# Designing a nanobody against a deazaflavin-dependent oxidoreductase

The target is a nitroreductase family deazaflavin-dependent oxidoreductase from Actinomycetota.

Target sequence: MGSRVLEVPGRKTGEPRRTPVNLLTLDHARYLVAPRGHTQWVRNLRASGRGRLLVGRRSESFTANELEDDDKPPVLRAYLKRWKVEVGVFFEGVGPDSSDEELRRIAPDHPVFRIEPFNGPGAPRPGSPQP

Starting nanobody, numbered sequentially: EVQLVESGGGLVQPGGSLRLSCAASGRKSSDNYMGWYRQAPGKGRELVAGITSRGGKTGYADSVKGRFTISRDNAKNTLYLQMNSLRPEDTAVYYCAFLELDDFGGFFPTKTYWGQGTLVTVSS

Backbone model:
């Protein structure tokens, strides 16, 4: 189960917008993958560099760094392995068993962000009591 | 509102072929996702194949990849599933589904339109 609600500030208004995403964990790192490509949430996340993930009553703030195309294949492979039935339609026959060359070919069409917890002054940390 | 009517199910021997159709009518967004799902007795409903309205991008469950082909004719508002090399484990009620895509880059699984289903039986 990787489903979260992604919340990203709007580029024009600053008002937060929400959309469903699947959060991928790979080798102790966490990633957001955009199967539909260069959509509005991708553009907003590029502009803000940060967002929130919500599940139930819990939320987590994060900073985001977009991967270069050459770094995407292992992340795309893991994403497709986990969710190929739900999202495979967007990847035109490229799947988890495809070659690295095939994954690199589609990589420009599929933004990927690595996210890290946002530990700024207003962000609570897990297990840390706050005033 | 979208209405979906499936047809083309039936009894077929293992190794045989069937073609399912799903006629879509009603008010539809230009950006949508359609899919075929199936439900065998005692099991949950599972996605078999999906296709987008734009670009015709497709995706398949591993169990059917290489045997089934999804397609759609947007001018006729009809979704198809060509099923080749059928196996007894493909026996199920097959459902057509229509999902609206949101304008922020996601989609709403809880806002899905379903057809009534068409039975496919693969048996000797």
């Amino acid at each position: 189960m990787g489903s979260r609600v992604l919340e990203v500030p709007g580029r024009k208004t600053g008002e937060p917008r929400r959309t469903p995403v699947n959060l991928l964990t790979l080798d102790h790192a966490r990633y957001l993958v955009a199967p539909r490509g260069h959509t509005q949430w991708v553009r907003n996340l590029r502009a803000s560099g940060r967002g929130r993930l919500l599940v139930g009553r819990r939320s987590e703030s994060f900073t985001a760094n977009e991967l270069e195309d050459d770094d995407k294949p292992p992340v795309l492979r893991a994403y497709l392995k986990r969710w190929k039935v739900e999202v495979g339609v967007f990847f035109e026959g490229v799947g988890p068993d495809s070659s690295d060359e095939e994954l690199r070919r589609i990589a420009p069409d599929h933004p990927v962000f690595r996210i890290e917890p946002f530990n700024g002054p207003g962000a609570p940390r897990p297990g840390s009591p706050q005033p | 509102e979208v209405q979906l009517v499936e047809s083309g199910g039936g009894l077929v021997q293992p190794g045989g072929s069937l073609r399912l159709s799903c006629a879509a009518s009603g008010r539809k967004s230009s950006d949508n996702y359609m899919g075929w799902y199936r439900q065998a007795p005692g099991k949950g409903r599972e996605l078999v194949a999906g296709i987008t309205s734009r670009g015709g991008k497709t995706g398949y469950a591993d169990s059917v990849k290489g045997r089934f082909t999804i397609s759609r004719d947007n001018a006729k508002n009809t979704l198809y599933l060509q099923m080749n090399s059928l196996r007894p484990e493909d026996t199920a009620v097959y459902y057509c589904a229509f999902l609206e895509l949101d304008d922020f880059g996601g989609f709403f699984p809880t806002k899905t339109y379903w057809g009534q289903g068409t039975l496919v039986t693969v048996s000797s």

All structures and mutation effects here are inferred from computer predictions, not measured.

## The CDR3 loop

Problem: The binder's Gly106 hydrogen-bonds through its backbone to target Thr19 and Arg36. What does asparagine in its place do?

Solution: It is predicted to weaken binding greatly. No reliable pose emerges, perhaps because the loop needs glycine's small size or flexibility.

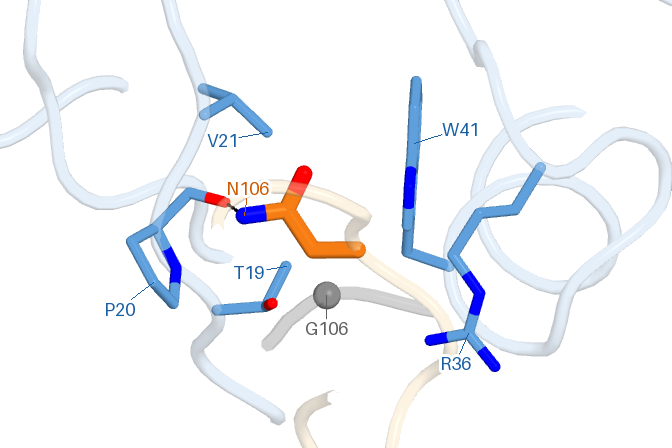
Asparagine in place of Gly106 near target Thr19 and Arg36, with old residue gray, new orange and target blue. Throughout, dashed lines are the polar contacts of just the one model drawn; the discussion ignores those that don't recur across predictions.

Problem: Binder Asp102 bonds to target Thr19 and Arg36, while binder Phe104 lies against Arg17, Gln40 and Trp41. How do glutamate in place of Asp102 and tryptophan in place of Phe104 fare?

Solution: The pair is predicted to be damaging, and its placement is uncertain. Either larger side chain might fit poorly.

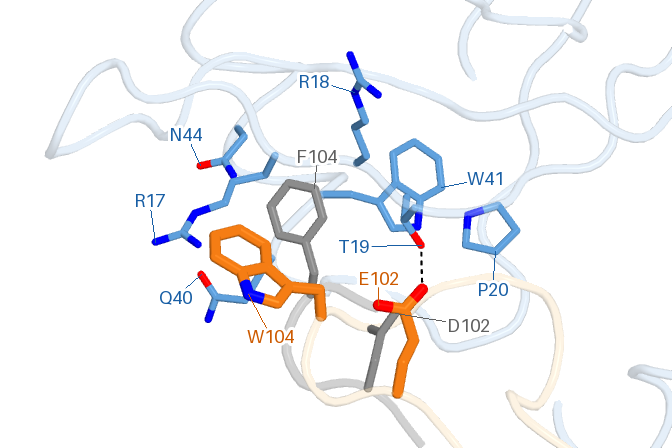
Glutamate in place of Asp102 and tryptophan in place of Phe104, near target Thr19 and Trp41.

Problem: Binder Phe107 only grazes target Pro20 and Arg36. What about serine in its place?

Solution: Predicted to be advantageous, this candidate becomes the running best. Ser107 makes a backbone hydrogen bond with target Pro20 and touches Pro35, suggesting that a smaller residue lets the loop settle closer. Binder Lys57 also gains a salt bridge to target Glu92.

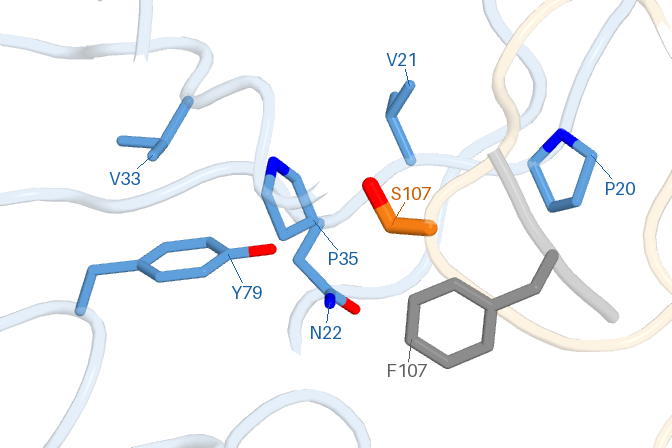
Serine in place of Phe107 near target Pro20 and Pro35, with the old binder overlaid on the new pose.

## The target's Phe90 patch and the CDR3 contacts

Problem: Binder Tyr33 rests on target Val89. What follows from isoleucine in its place?

Solution: Predicted binding strengthens, and the mutation is kept. Ile33 touches both Val89 and Phe90, so its branched hydrocarbon probably suits this hydrophobic patch. Binder Asp31 gains a salt bridge to target Arg36.

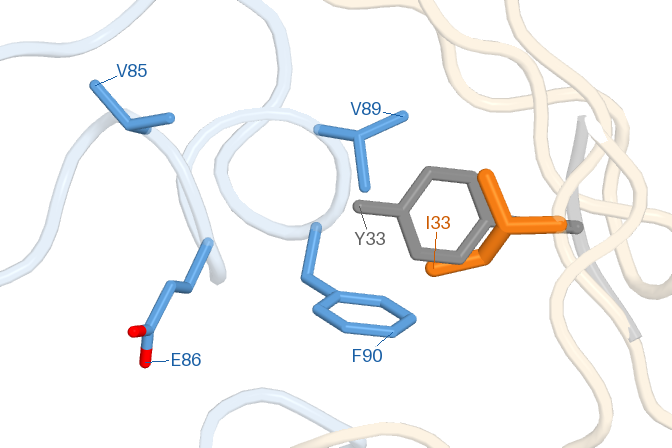
Isoleucine in place of Tyr33, beside target Val89 and Phe90.

Problem: Binder Lys57 contacts target Phe90 and Glu92, and binder Gly105 bonds through its backbone to Trp41. What happens with histidine in place of Lys57 and serine in place of Gly105?

Solution: Together they are predicted to be very damaging, leaving no dependable pose. A lost charge pair or a crowded loop could be responsible.

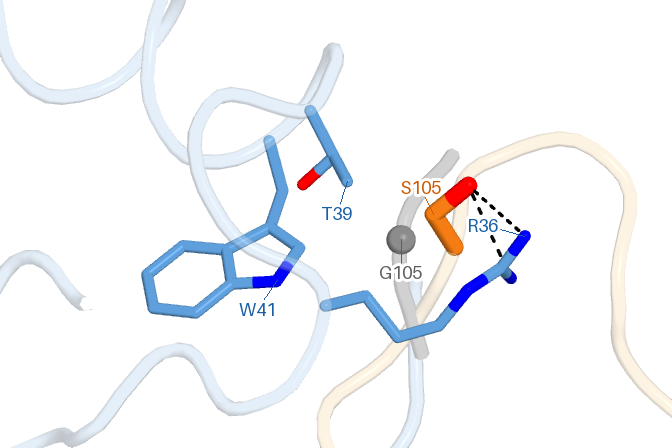
Serine in place of Gly105, near target Arg36, Thr39 and Trp41.

Problem: Binder Phe108 covers target Ser3, Pro20, Val21 and Asn22. How does leucine in its place compare?

Solution: It is predicted to be tolerated, with little change, and is not adopted. Leucine retains Pro20 and Asn22, which may be the packing that matters most here.

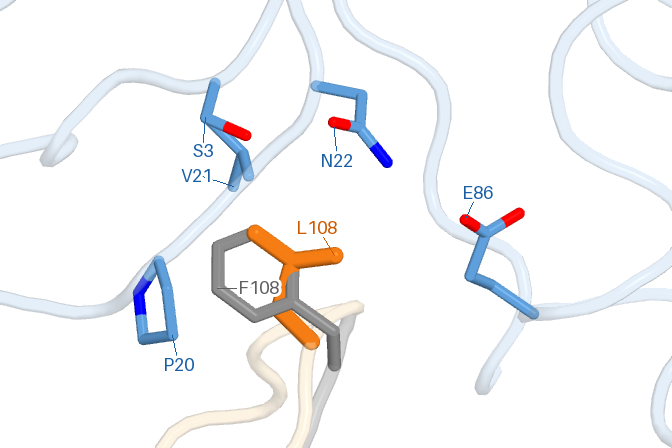
Leucine in place of Phe108, near target Pro20 and Asn22.

## Around target Arg36 and Trp41

Problem: Binder Asp102 hydrogen-bonds to target Thr19 and forms a salt bridge with Arg36. What does serine in its place do?

Solution: Predicted binding weakens sharply. Serine touches target Pro20 and keeps a backbone bond to Arg36, but loses the salt bridge and the Thr19 bond, the likely cost. Binder Asp103 also loses its bridge to target Arg17.

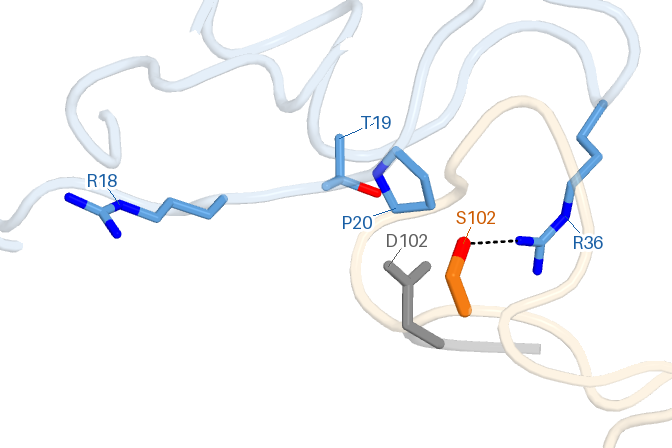
Serine in place of Asp102, near target Thr19 and Arg36.

Problem: Binder Leu101 leans on target Arg36 and Phe90. How does lysine in its place fare?

Solution: This candidate is predicted to bind far more weakly. Lysine loses Phe90 and brings positive charge close to Arg36, probably causing repulsion.

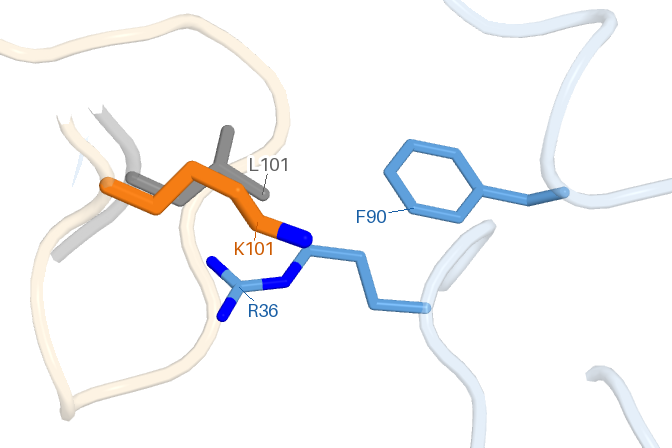
Lysine in place of Leu101, beside target Arg36 and Phe90.

Problem: Binder Gly105 reaches target Trp41 with a backbone hydrogen bond. What about glutamate in its place?

Solution: The mutation is predicted to be highly damaging. Glutamate contacts target Arg36, Thr39 and Gln40, but binder Asp102 and Asp103 lose their salt bridges. Accommodating a side chain here seems to displace the loop.

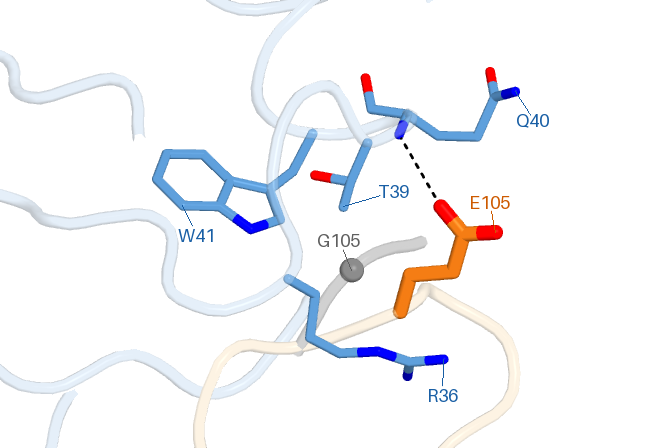
Glutamate in place of Gly105, near target Arg36, Thr39 and Gln40.

Problem: Binder Phe104 sits among target Arg17, Thr19, Gln40, Trp41 and Asn44, while binder Ser107 meets Pro20 and Pro35. What comes of aspartate in place of Phe104 and phenylalanine in place of Ser107?

Solution: Predicted binding falls steeply. Asp104 pairs with target Arg17 but gives up packing against Trp41 and Asn44, and Phe107 loses the backbone bond to Pro20. Both losses plausibly contribute.

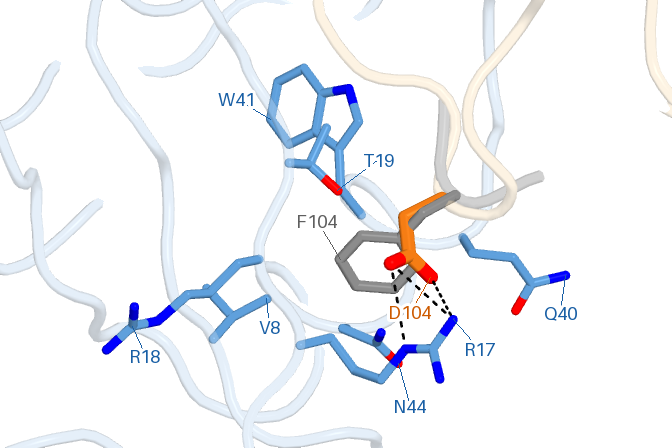
Aspartate in place of Phe104, near target Arg17, Trp41 and Asn44.

Problem: Binder Asp102 engages target Thr19 and Arg36, and binder Ser107 engages Pro20 and Pro35. What happens with asparagine in place of Asp102 and glutamine in place of Ser107?

Solution: The combination is predicted to be very damaging. Gln107 adds hydrogen bonds to the target backbone at Asn22 and Val33, but Asn102 loses the Thr19 bond and Arg36 salt bridge. The resemblance to Ser102 implicates the missing carboxylate, although glutamine may share the blame.

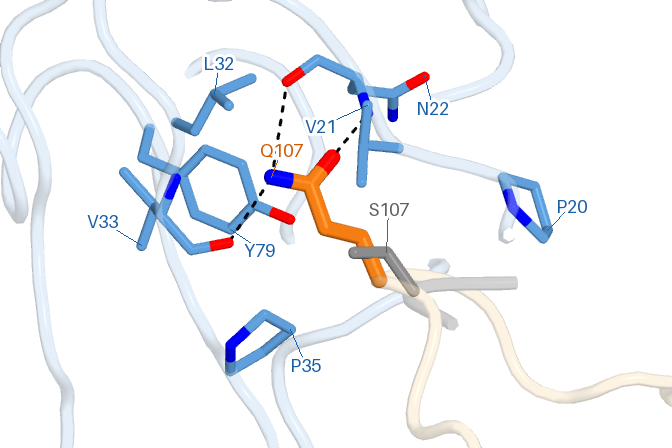
Glutamine in place of Ser107, near target Asn22, Val33 and Tyr79.

Problem: The backbone of binder Gly106 bonds to target Thr19 and Arg36. How does proline in its place fare?

Solution: It is predicted to weaken binding severely, and the binder cannot be placed with confidence. Proline's ring restricts the backbone and removes its amide hydrogen. As with asparagine, the loop may be unable to hold its shape.

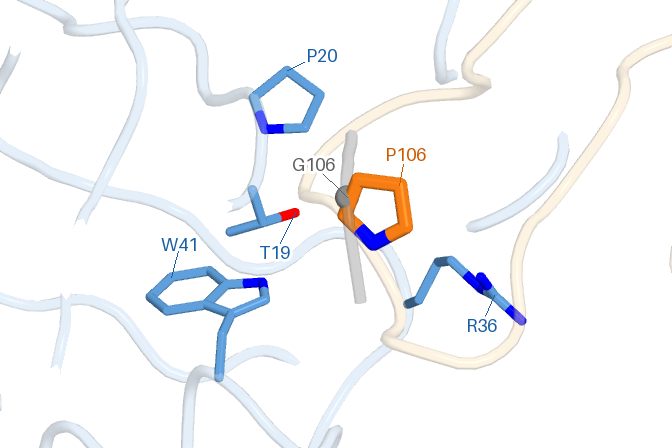
Proline in place of Gly106, near target Thr19 and Arg36.

## The target surfaces at Phe90 and Tyr79

Problem: Binder Ile33 touches target Val89 and Phe90, while binder Lys57 touches Phe90 and pairs with Glu92. What about leucine in place of Ile33 and aspartate in place of Lys57?

Solution: A large loss of binding is predicted. Leu33 keeps both neighbours, but Asp57 makes no lasting contact, and binder Thr52 leaves the patch. Charge reversal near Glu92 is the likelier cause, though it is not tested alone.

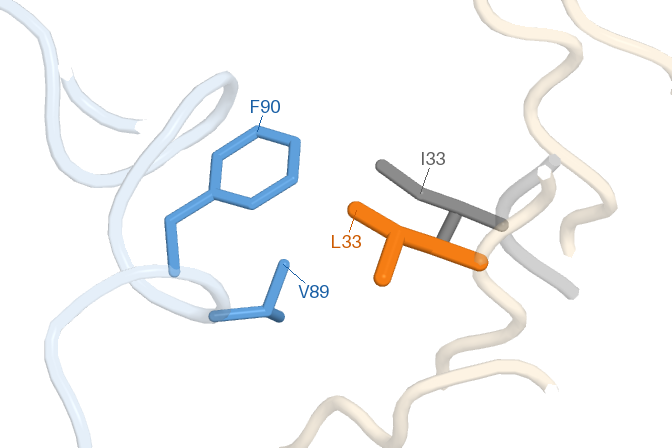
Leucine in place of Ile33, beside target Val89 and Phe90.

Problem: Binder Lys28 has no consistent target partner, and binder Ser107 meets target Pro20 and Pro35. What do leucine in place of Lys28 and asparagine in place of Ser107 do?

Solution: They are predicted to be advantageous, and both enter the running best. Asn107 keeps serine's contacts, touches target Val21, and hydrogen-bonds to Asn22, Tyr79 and the Val33 backbone. Its amide, both donor and acceptor, may explain the gain. Leu28 stays unengaged, but its contribution cannot be separated.

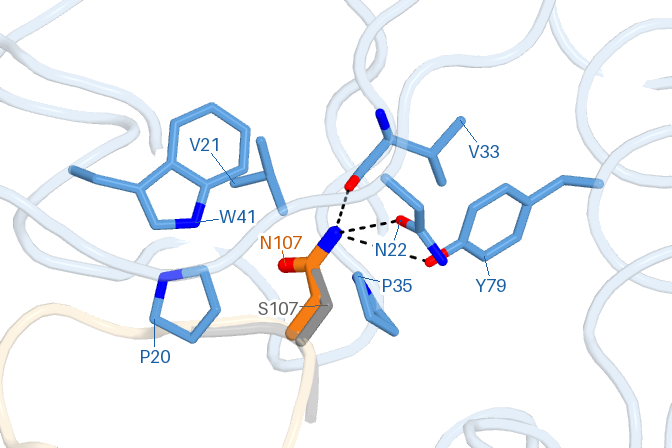
Asparagine in place of Ser107, near target Asn22, Val33 and Tyr79.

Problem: Binder Asn107 now bonds to target Pro20, Asn22, Val33 and Tyr79. How does leucine in its place compare?

Solution: It is predicted to be strongly damaging. Leucine touches target Asn22, Pro35 and Val87 but forms none of those hydrogen bonds. Since the two residues are similar in size, polarity probably matters.

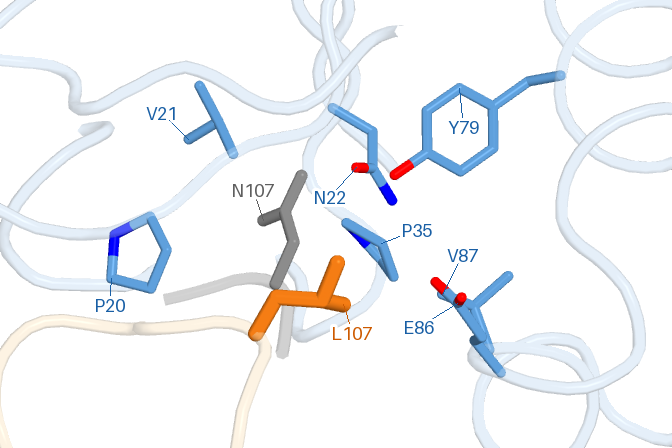
Leucine in place of Asn107, near target Asn22, Pro35 and Val87.

## The whole interface

The best candidate carries leucine in place of Lys28, isoleucine in place of Tyr33 and asparagine in place of Phe107. It has a confidently modelled interface and is predicted to bind far better than the start.

Its sequence: EVQLVESGGGLVQPGGSLRLSCAASGRLSSDNIMGWYRQAPGKGRELVAGITSRGGKTGYADSVKGRFTISRDNAKNTLYLQMNSLRPEDTAVYYCAFLELDDFGGNFPTKTYWGQGTLVTVSS

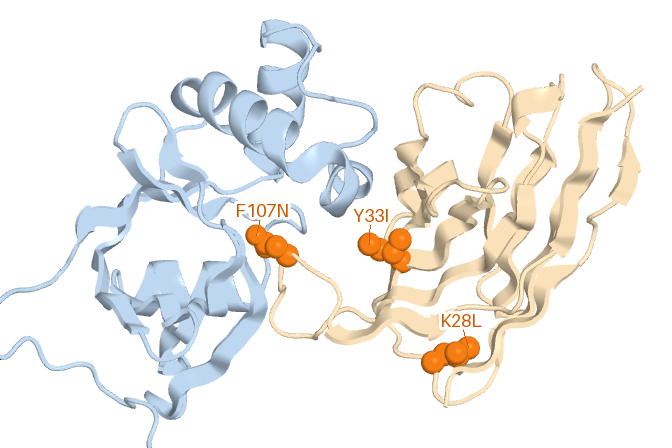
The final complex, with target pale blue, binder pale orange and mutated side chains as orange spheres.

The predictions favor an interface carried by CDR3: hydrophobic Leu101 and acidic Asp102 at target Arg36, acidic Asp103 at target Arg17, and aromatic Phe104 against target Trp41. They favor glycines at binder positions 105 and 106 and a compact polar residue at 107, while 108 accepts phenylalanine or leucine. Beyond that loop, they prefer binder Ile33 on target Phe90 and positive Lys57 beside target Glu92.

The changes they disfavor are side chains at the two glycines, positive charge beside target Arg36, loss of the binder's carboxylate at 102, hydrophobic bulk at 107 and, less certainly, replacement of binder Lys57 or Phe104.